The target was a colicin immunity domain-containing protein from Nocardioides.

Target sequence: MADDRQSTTDSLKRLVEYHQSDDASLAQFEERFLALHARVPADLPDDVAAVLDELFWAVESYVSDPALRDPGDTGGDELRAAIRRAHSALTHHEG

Starting binder sequence: SRPSIRQFRLRLPGSPDGEHEYDAMLAMRINRDGSLSGVVRVSEPMPLADAERLRARLERELRAEFGFDFDVELAPKGPRKYRLRARR

This is the structural model for those sequences.
Amino acid sequence: MADDRQSTTDSLKRLVEYHQSDDASLAQFEERFLALHARVPADLPDDVAAVLDELFWAVESYVSDPALRDPGDTGGDELRAAIRRAHSALTHHEG
Amino acid sequence: SRPSIRQFRLRLPGSPDGEHEYDAMLAMRINRDGSLSGVVRVSEPMPLADAERLRARLERELRAEFGFDFDVELAPKGPRKYRLRARR
């Protein structure tokens, strides 16, 4: 329970930190993030839960192939921006 | 509201040995108007027939969970990714 919360938070921090690099695949981020989200304990701190929720909607909106985008769908720039915001929020960075 | 995320196996008709099974993840939210929005990811690209089976299964499962008939739509957004929309 407490270990699950710390493990989830640590895993999320690693994921968003790794994906600040231009070398990191957004498709890999999406897959790993959704797998992480599926294992989230119910009693996460509110600030971590807010980060998870914001990232979920960024992933939901993200469509990598421009030919498949509908109005309101987003591209890689928007997802990378959401990853940066999540990293800042988790490190309490004052941007 | 916080999205609901589920993982499950999808087994195809006539394929009991598991060669035509998919691992799937459904992540969805309830919109203000009562509709559902989300994403479905699957372990392997699906032919159209399997995608239709997934759509129909989702209608049954959402009916069972929420007590309403939903009109479920799966729009391809990548080889293994679908946008889910479900309207009452």

All structures and effects on binding were computed rather than measured.

## Design 1: Lys77Leu

Binder Lys77 formed salt bridges with target Asp70 and Asp73, hydrogen-bonded to the Leu68 backbone and rested against Val63. Leucine here was predicted to impair binding. No reliable binding mode emerged, probably because a hydrocarbon side chain can neither pair with acids nor donate hydrogen bonds.

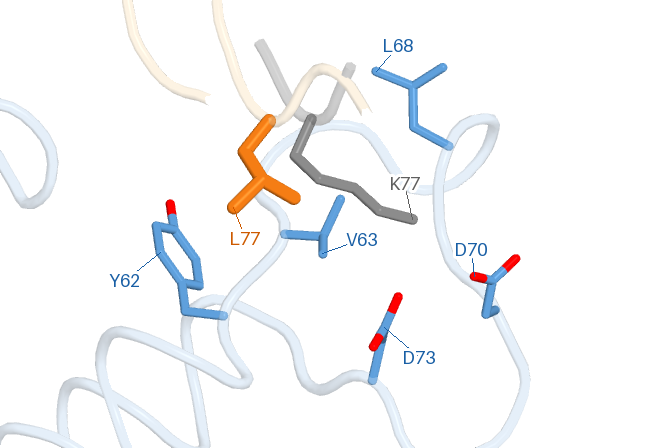
Lys77Leu near target Val63, Leu68, Asp70 and Asp73, with the old side chain gray, the new one orange and target residues blue. Dashes in these pictures mark polar contacts in a single prediction; the discussion ignores those that don't recur across predictions.

## Design 2: Lys77Arg/Gly78Lys

Lys77 was mutated together with its neighbor Gly78, which grazed target Leu68. Predicted affinity decreased. The binder could not be placed with confidence, although arginine preserved the charge, and neither mutation could be singled out as the cause.

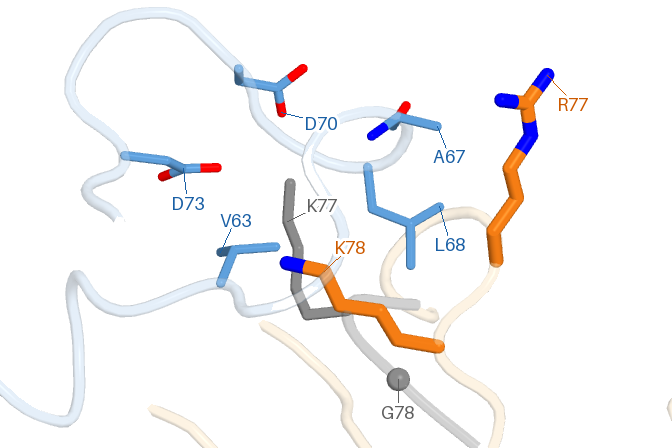
Lys77Arg/Gly78Lys overlaid on the parent's pose, near target Val63, Leu68, Asp70 and Asp73.

## Design 3: Gly38Met

Gly38, in a binder loop, lay just within reach of target Glu60. Methionine was predicted to be harmless, and the parent was kept. The new side chain found no lasting partner. Binder Val39 gained contact with Glu60 while Arg83 lost its salt bridge to it, changes that may have offset each other.

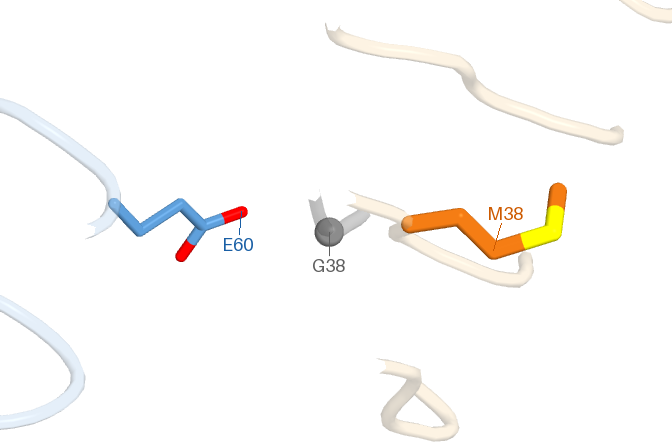
Gly38Met near target Glu60.

## Design 4: Lys81Ser

Binder Lys81 lay against target Glu30, formed a salt bridge with it and hydrogen-bonded to the backbone of Val59 and Tyr62. Serine left predicted affinity about unchanged and was not adopted. It hydrogen-bonded to Glu30, while binder Lys77 traded its bonds to Leu68, Asp70 and Asp73 for the backbone of Val59 and Glu60. This rearrangement may have compensated.

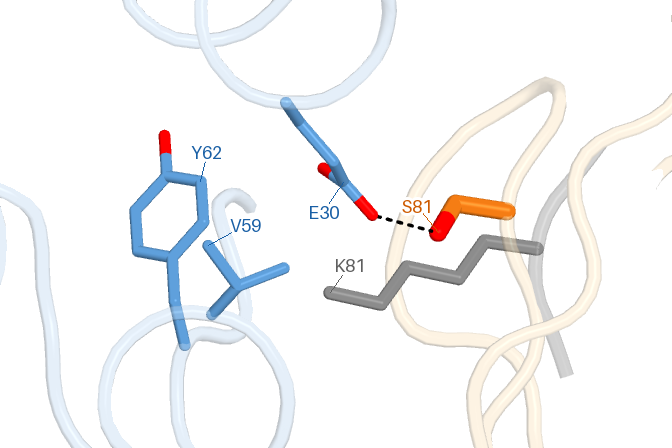
Lys81Ser near target Glu30, Val59 and Tyr62.

## Design 5: Lys77Trp

Tryptophan replaced the lysine that paired with target Asp70 and Asp73. The design came out far behind in the prediction. Its placement was uncertain, and a bulky, uncharged ring was probably a poor match for this acidic loop.

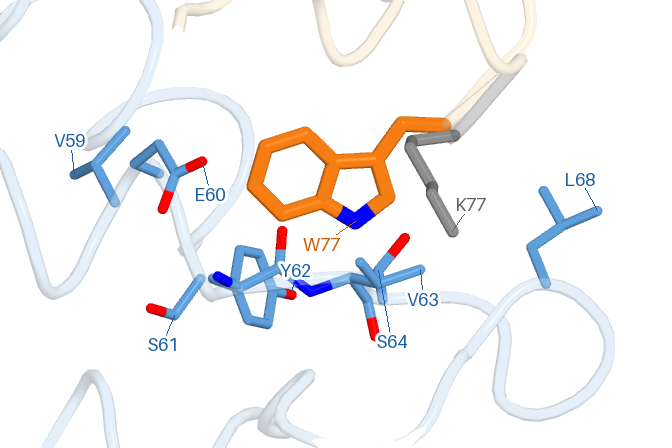
Lys77Trp overlaid on the parent's pose, near target Val59 to Ser64 and Leu68.

## Design 6: Val39Leu

Val39, on the binder's fourth strand, touched target Leu34. Leucine was predicted to improve binding, and this design became the parent. Leu39 lay against target Glu60 instead, suggesting that its extra length helped it reach the nonpolar stem of that side chain.

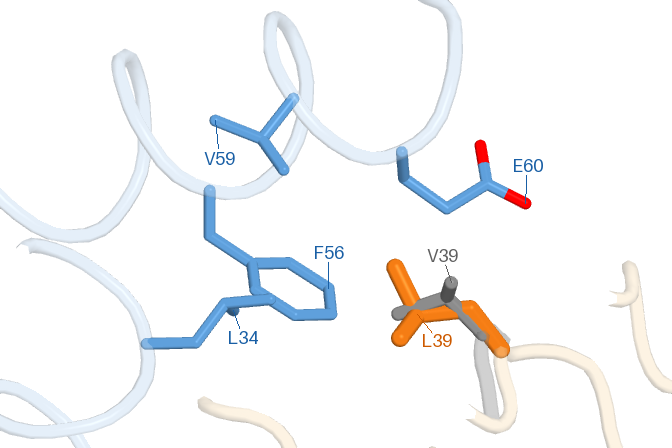
Val39Leu near target Leu34, Phe56, Val59 and Glu60.

## Design 7: Arg2Lys/Leu39Glu

Binder Arg2 contacted target His37 and hydrogen-bonded to the Ala42 backbone, while Leu39 contacted Glu60. Mutating both was predicted to be harmful. Lys2 only brushed target Ala49, and Glu39 put a negative charge beside Glu60. The lost contacts, charge repulsion or both could have been responsible.

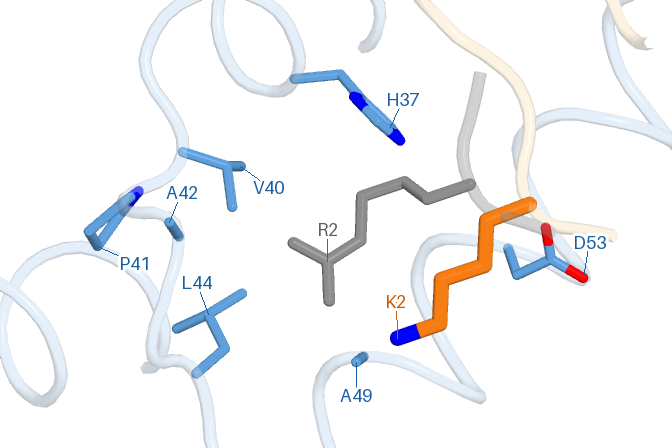
Arg2Lys near target His37, Ala42, Ala49 and Asp53.

## Design 8: Lys77Arg

Arginine alone now replaced Lys77, the partner of target Val63, Leu68, Asp70 and Asp73. Predicted affinity fell. Arg77 retained those contacts, but binder Arg83 lost its hydrogen bond and salt bridge to target Glu60. The larger charged group may have disturbed this neighbor, so charge alone seemed insufficient.

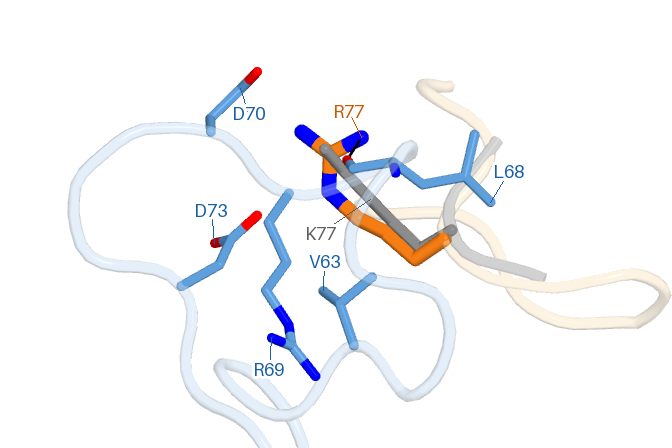
Lys77Arg near target Val63, Leu68, Asp70 and Asp73.

## Design 9: Lys77Glu/Arg83Ile

Binder Lys77 and Arg83 shared target Asp73 as a salt-bridge partner, and Arg83 also bonded to the side chain and backbone of Glu60. The double mutation was predicted to impair binding severely. No dependable complex was obtained. Reversing one positive charge and removing another probably left the binder ill matched to these acids.

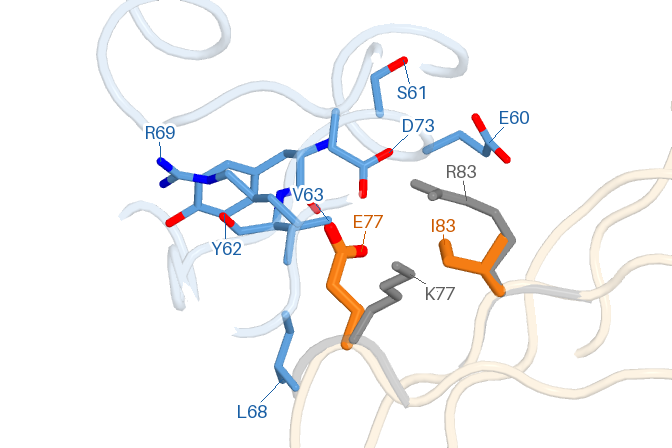
Lys77Glu/Arg83Ile overlaid on the parent's pose, near target Glu60, Val63, Leu68 and Asp73.

## Design 10: Ser1Asn

The binder's first residue made only glancing contact with target Asp53. Asparagine was neutral in the prediction, so the parent stayed. Its contact was equally faint, as might be expected at a flexible chain end.

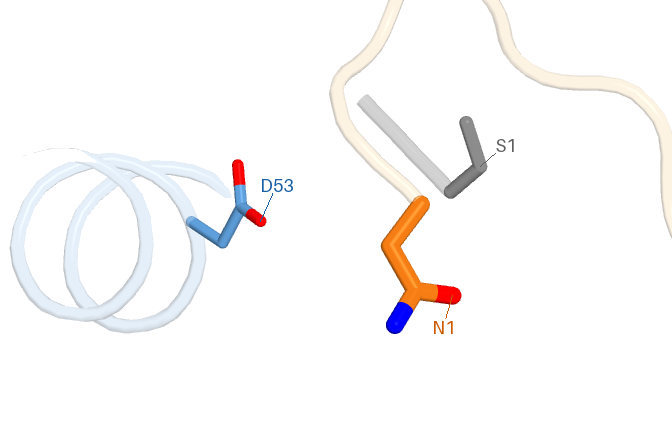
Ser1Asn near target Asp53.

## Design 11: Pro3Ile

Pro3, in the binder's opening loop, rested on target Phe56. With isoleucine, predicted affinity increased greatly, and the mutation was carried forward. Ile3 touched both His37 and Phe56, and binder Leu39 also reached Phe56, although Arg2 lost its contacts with His37 and Ala42. The larger hydrophobic side chain probably covered this aromatic patch more fully.

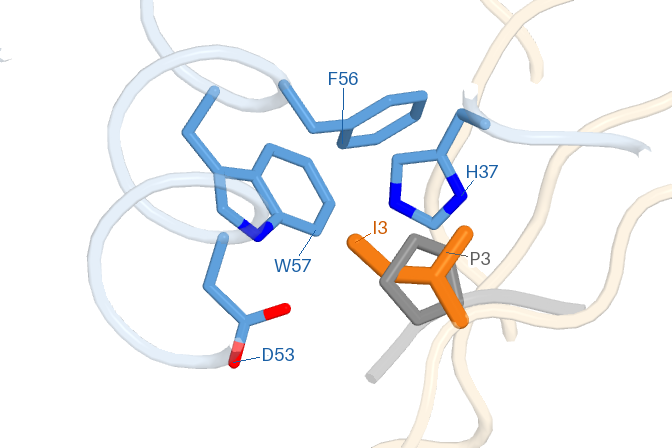
Pro3Ile near target His37, Asp53, Phe56 and Trp57.

## Design 12: Lys81Arg

Arginine replaced the lysine linking target Glu30 to the backbone of Val59 and Tyr62. This was predicted to be very harmful. Arg81 kept the same contacts, while binder Leu39 lost touch with target Phe56. The extra bulk may have shifted the packing, but the contacts did not explain so large an effect.

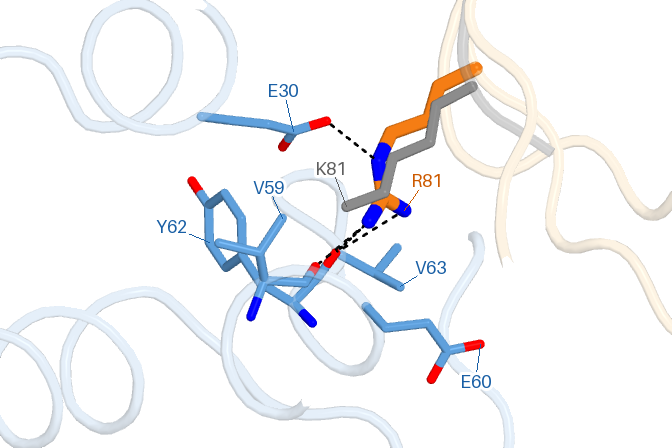
Lys81Arg near target Glu30, Val59 and Tyr62.

## Design 13: Ile5Arg/Arg83Tyr

Binder Ile5 nestled against target His37 and Ala38, while Arg83 paired with Glu60 and Asp73. The design fell far behind the parent in the prediction. Its binding mode was unresolved. Adding charge at a nonpolar contact and removing it beside acids were both plausible causes.

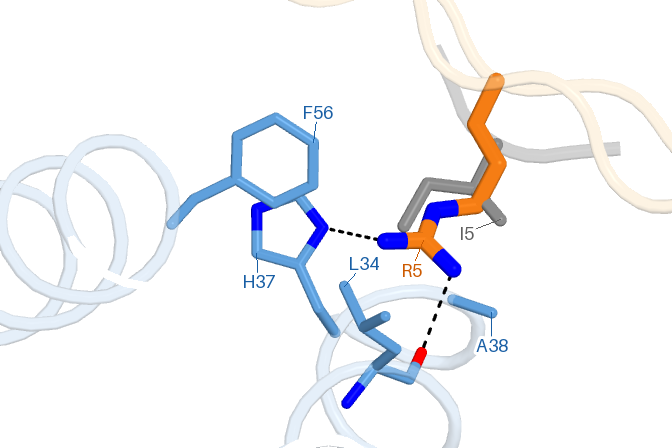
Ile5Arg near target Leu34, His37, Ala38 and Phe56.

## Design 14: Gln7Phe/Arg41Glu

Binder Gln7 skimmed target Ala38, and Arg41 lay against Leu34 and Glu30, forming a salt bridge with the latter. Together, the mutations were predicted to impair binding. Phe7 settled against Ala35 and Ala38, but Glu41 faced the like charge of Glu30. Binder Ile3 also lost His37, and Leu39 lost Phe56. Repulsion may have outweighed any benefit from the ring, though neither mutation was tested alone.

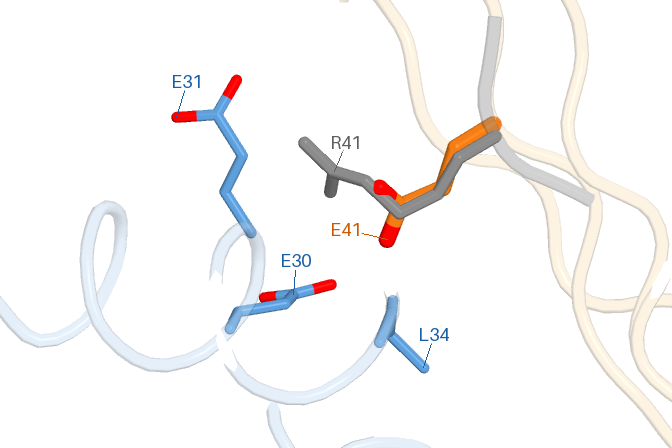
Arg41Glu near target Glu30, Glu31 and Leu34.

## Design 15: Met28Ala/Arg29Gln

On the binder's second strand, Met28 had no consistent target contact and Arg29 leaned on target Trp57. The pair was predicted to be helpful and gave the new parent. Ala28 likewise had no steady partner, and Gln29 still met Trp57. The contacts revealed neither the reason for the gain nor which mutation supplied it.

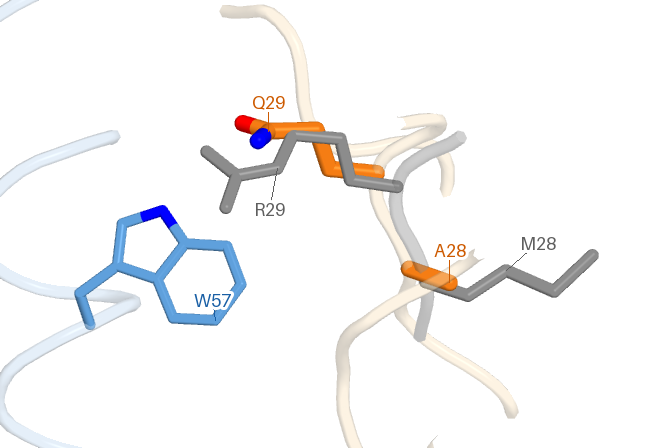
Met28Ala/Arg29Gln near target Trp57.

## Design 16: Lys81Val

Valine replaced Lys81, which bonded to target Glu30, Val59 and Tyr62. Predicted affinity decreased sharply. Val81 scarcely reached Glu30, and binder Arg41 lost its salt bridge there too. Lys77 left Leu68 and Asp70 for the backbone of Val59 and Tyr62. Unlike the serine tolerated in an earlier parent, valine could not hydrogen-bond to Glu30, which may account for the difference.

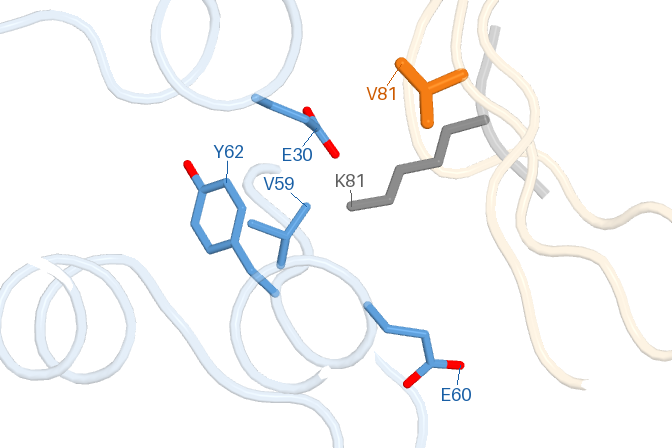
Lys81Val near target Glu30, Val59 and Tyr62.

## Design 17: Arg41Gln

In this parent, binder Arg41 formed salt bridges with target Glu30 and Glu31. Glutamine came out far behind in the prediction. It made only marginal contact with Glu31 and Leu34, suggesting that this position needed a long, positive side chain.

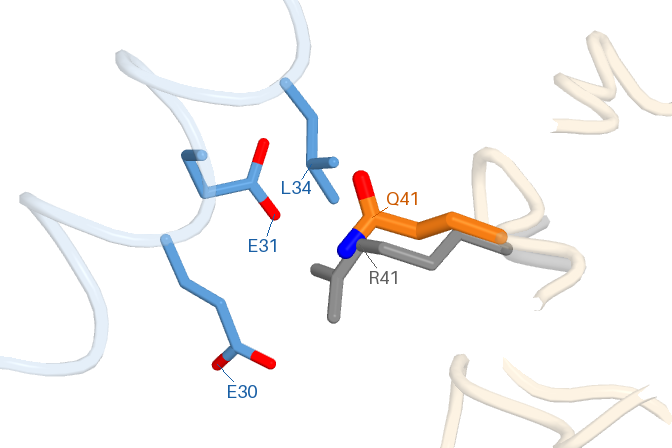
Arg41Gln near target Glu30, Glu31 and Leu34.

## The final design

The best design was design 15, carrying Pro3Ile/Met28Ala/Arg29Gln/Val39Leu. It was predicted to bind far better than the starting binder, through a confidently modelled interface.

Final binder sequence: SRISIRQFRLRLPGSPDGEHEYDAMLAAQINRDGSLSGLVRVSEPMPLADAERLRARLERELRAEFGFDFDVELAPKGPRKYRLRARR

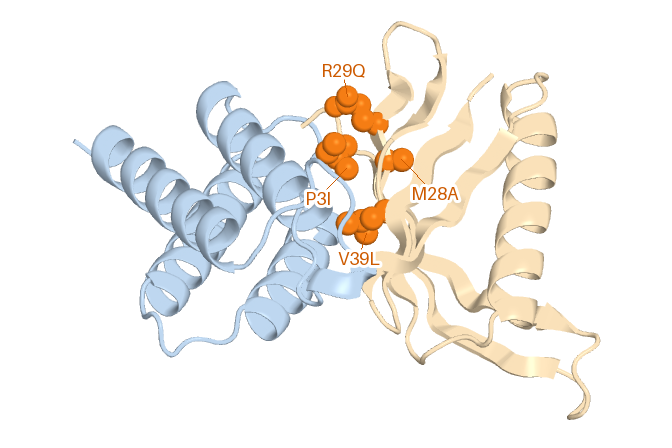
The final complex, with the target pale blue, the binder pale orange and the mutated side chains as orange spheres.

The predictions favored positive binder residues opposite the target's acids: Arg41 at Glu30 and Glu31, Lys77 at Asp70 and Asp73, and Lys81 at Glu30 and the nearby backbone. Arg83 at Glu60 and Asp73 also appeared important, although it was never mutated alone. Shape seemed to matter as well as charge, since lysine was preferred to arginine at binder positions 77 and 81.

On the target's helices, the predictions favored aliphatic side chains: binder Ile3 against Phe56 and Trp57, Leu39 against Phe56 and Glu60, and probably Ile5 against His37 and Ala38. Gln29, introduced with Ala28, suited Trp57 without a charge. The changes to avoid, according to the predictions, were hydrophobic residues at binder positions 77 and 81, loss of the charge at 41 and, judging from double mutants, new acids facing the target's own.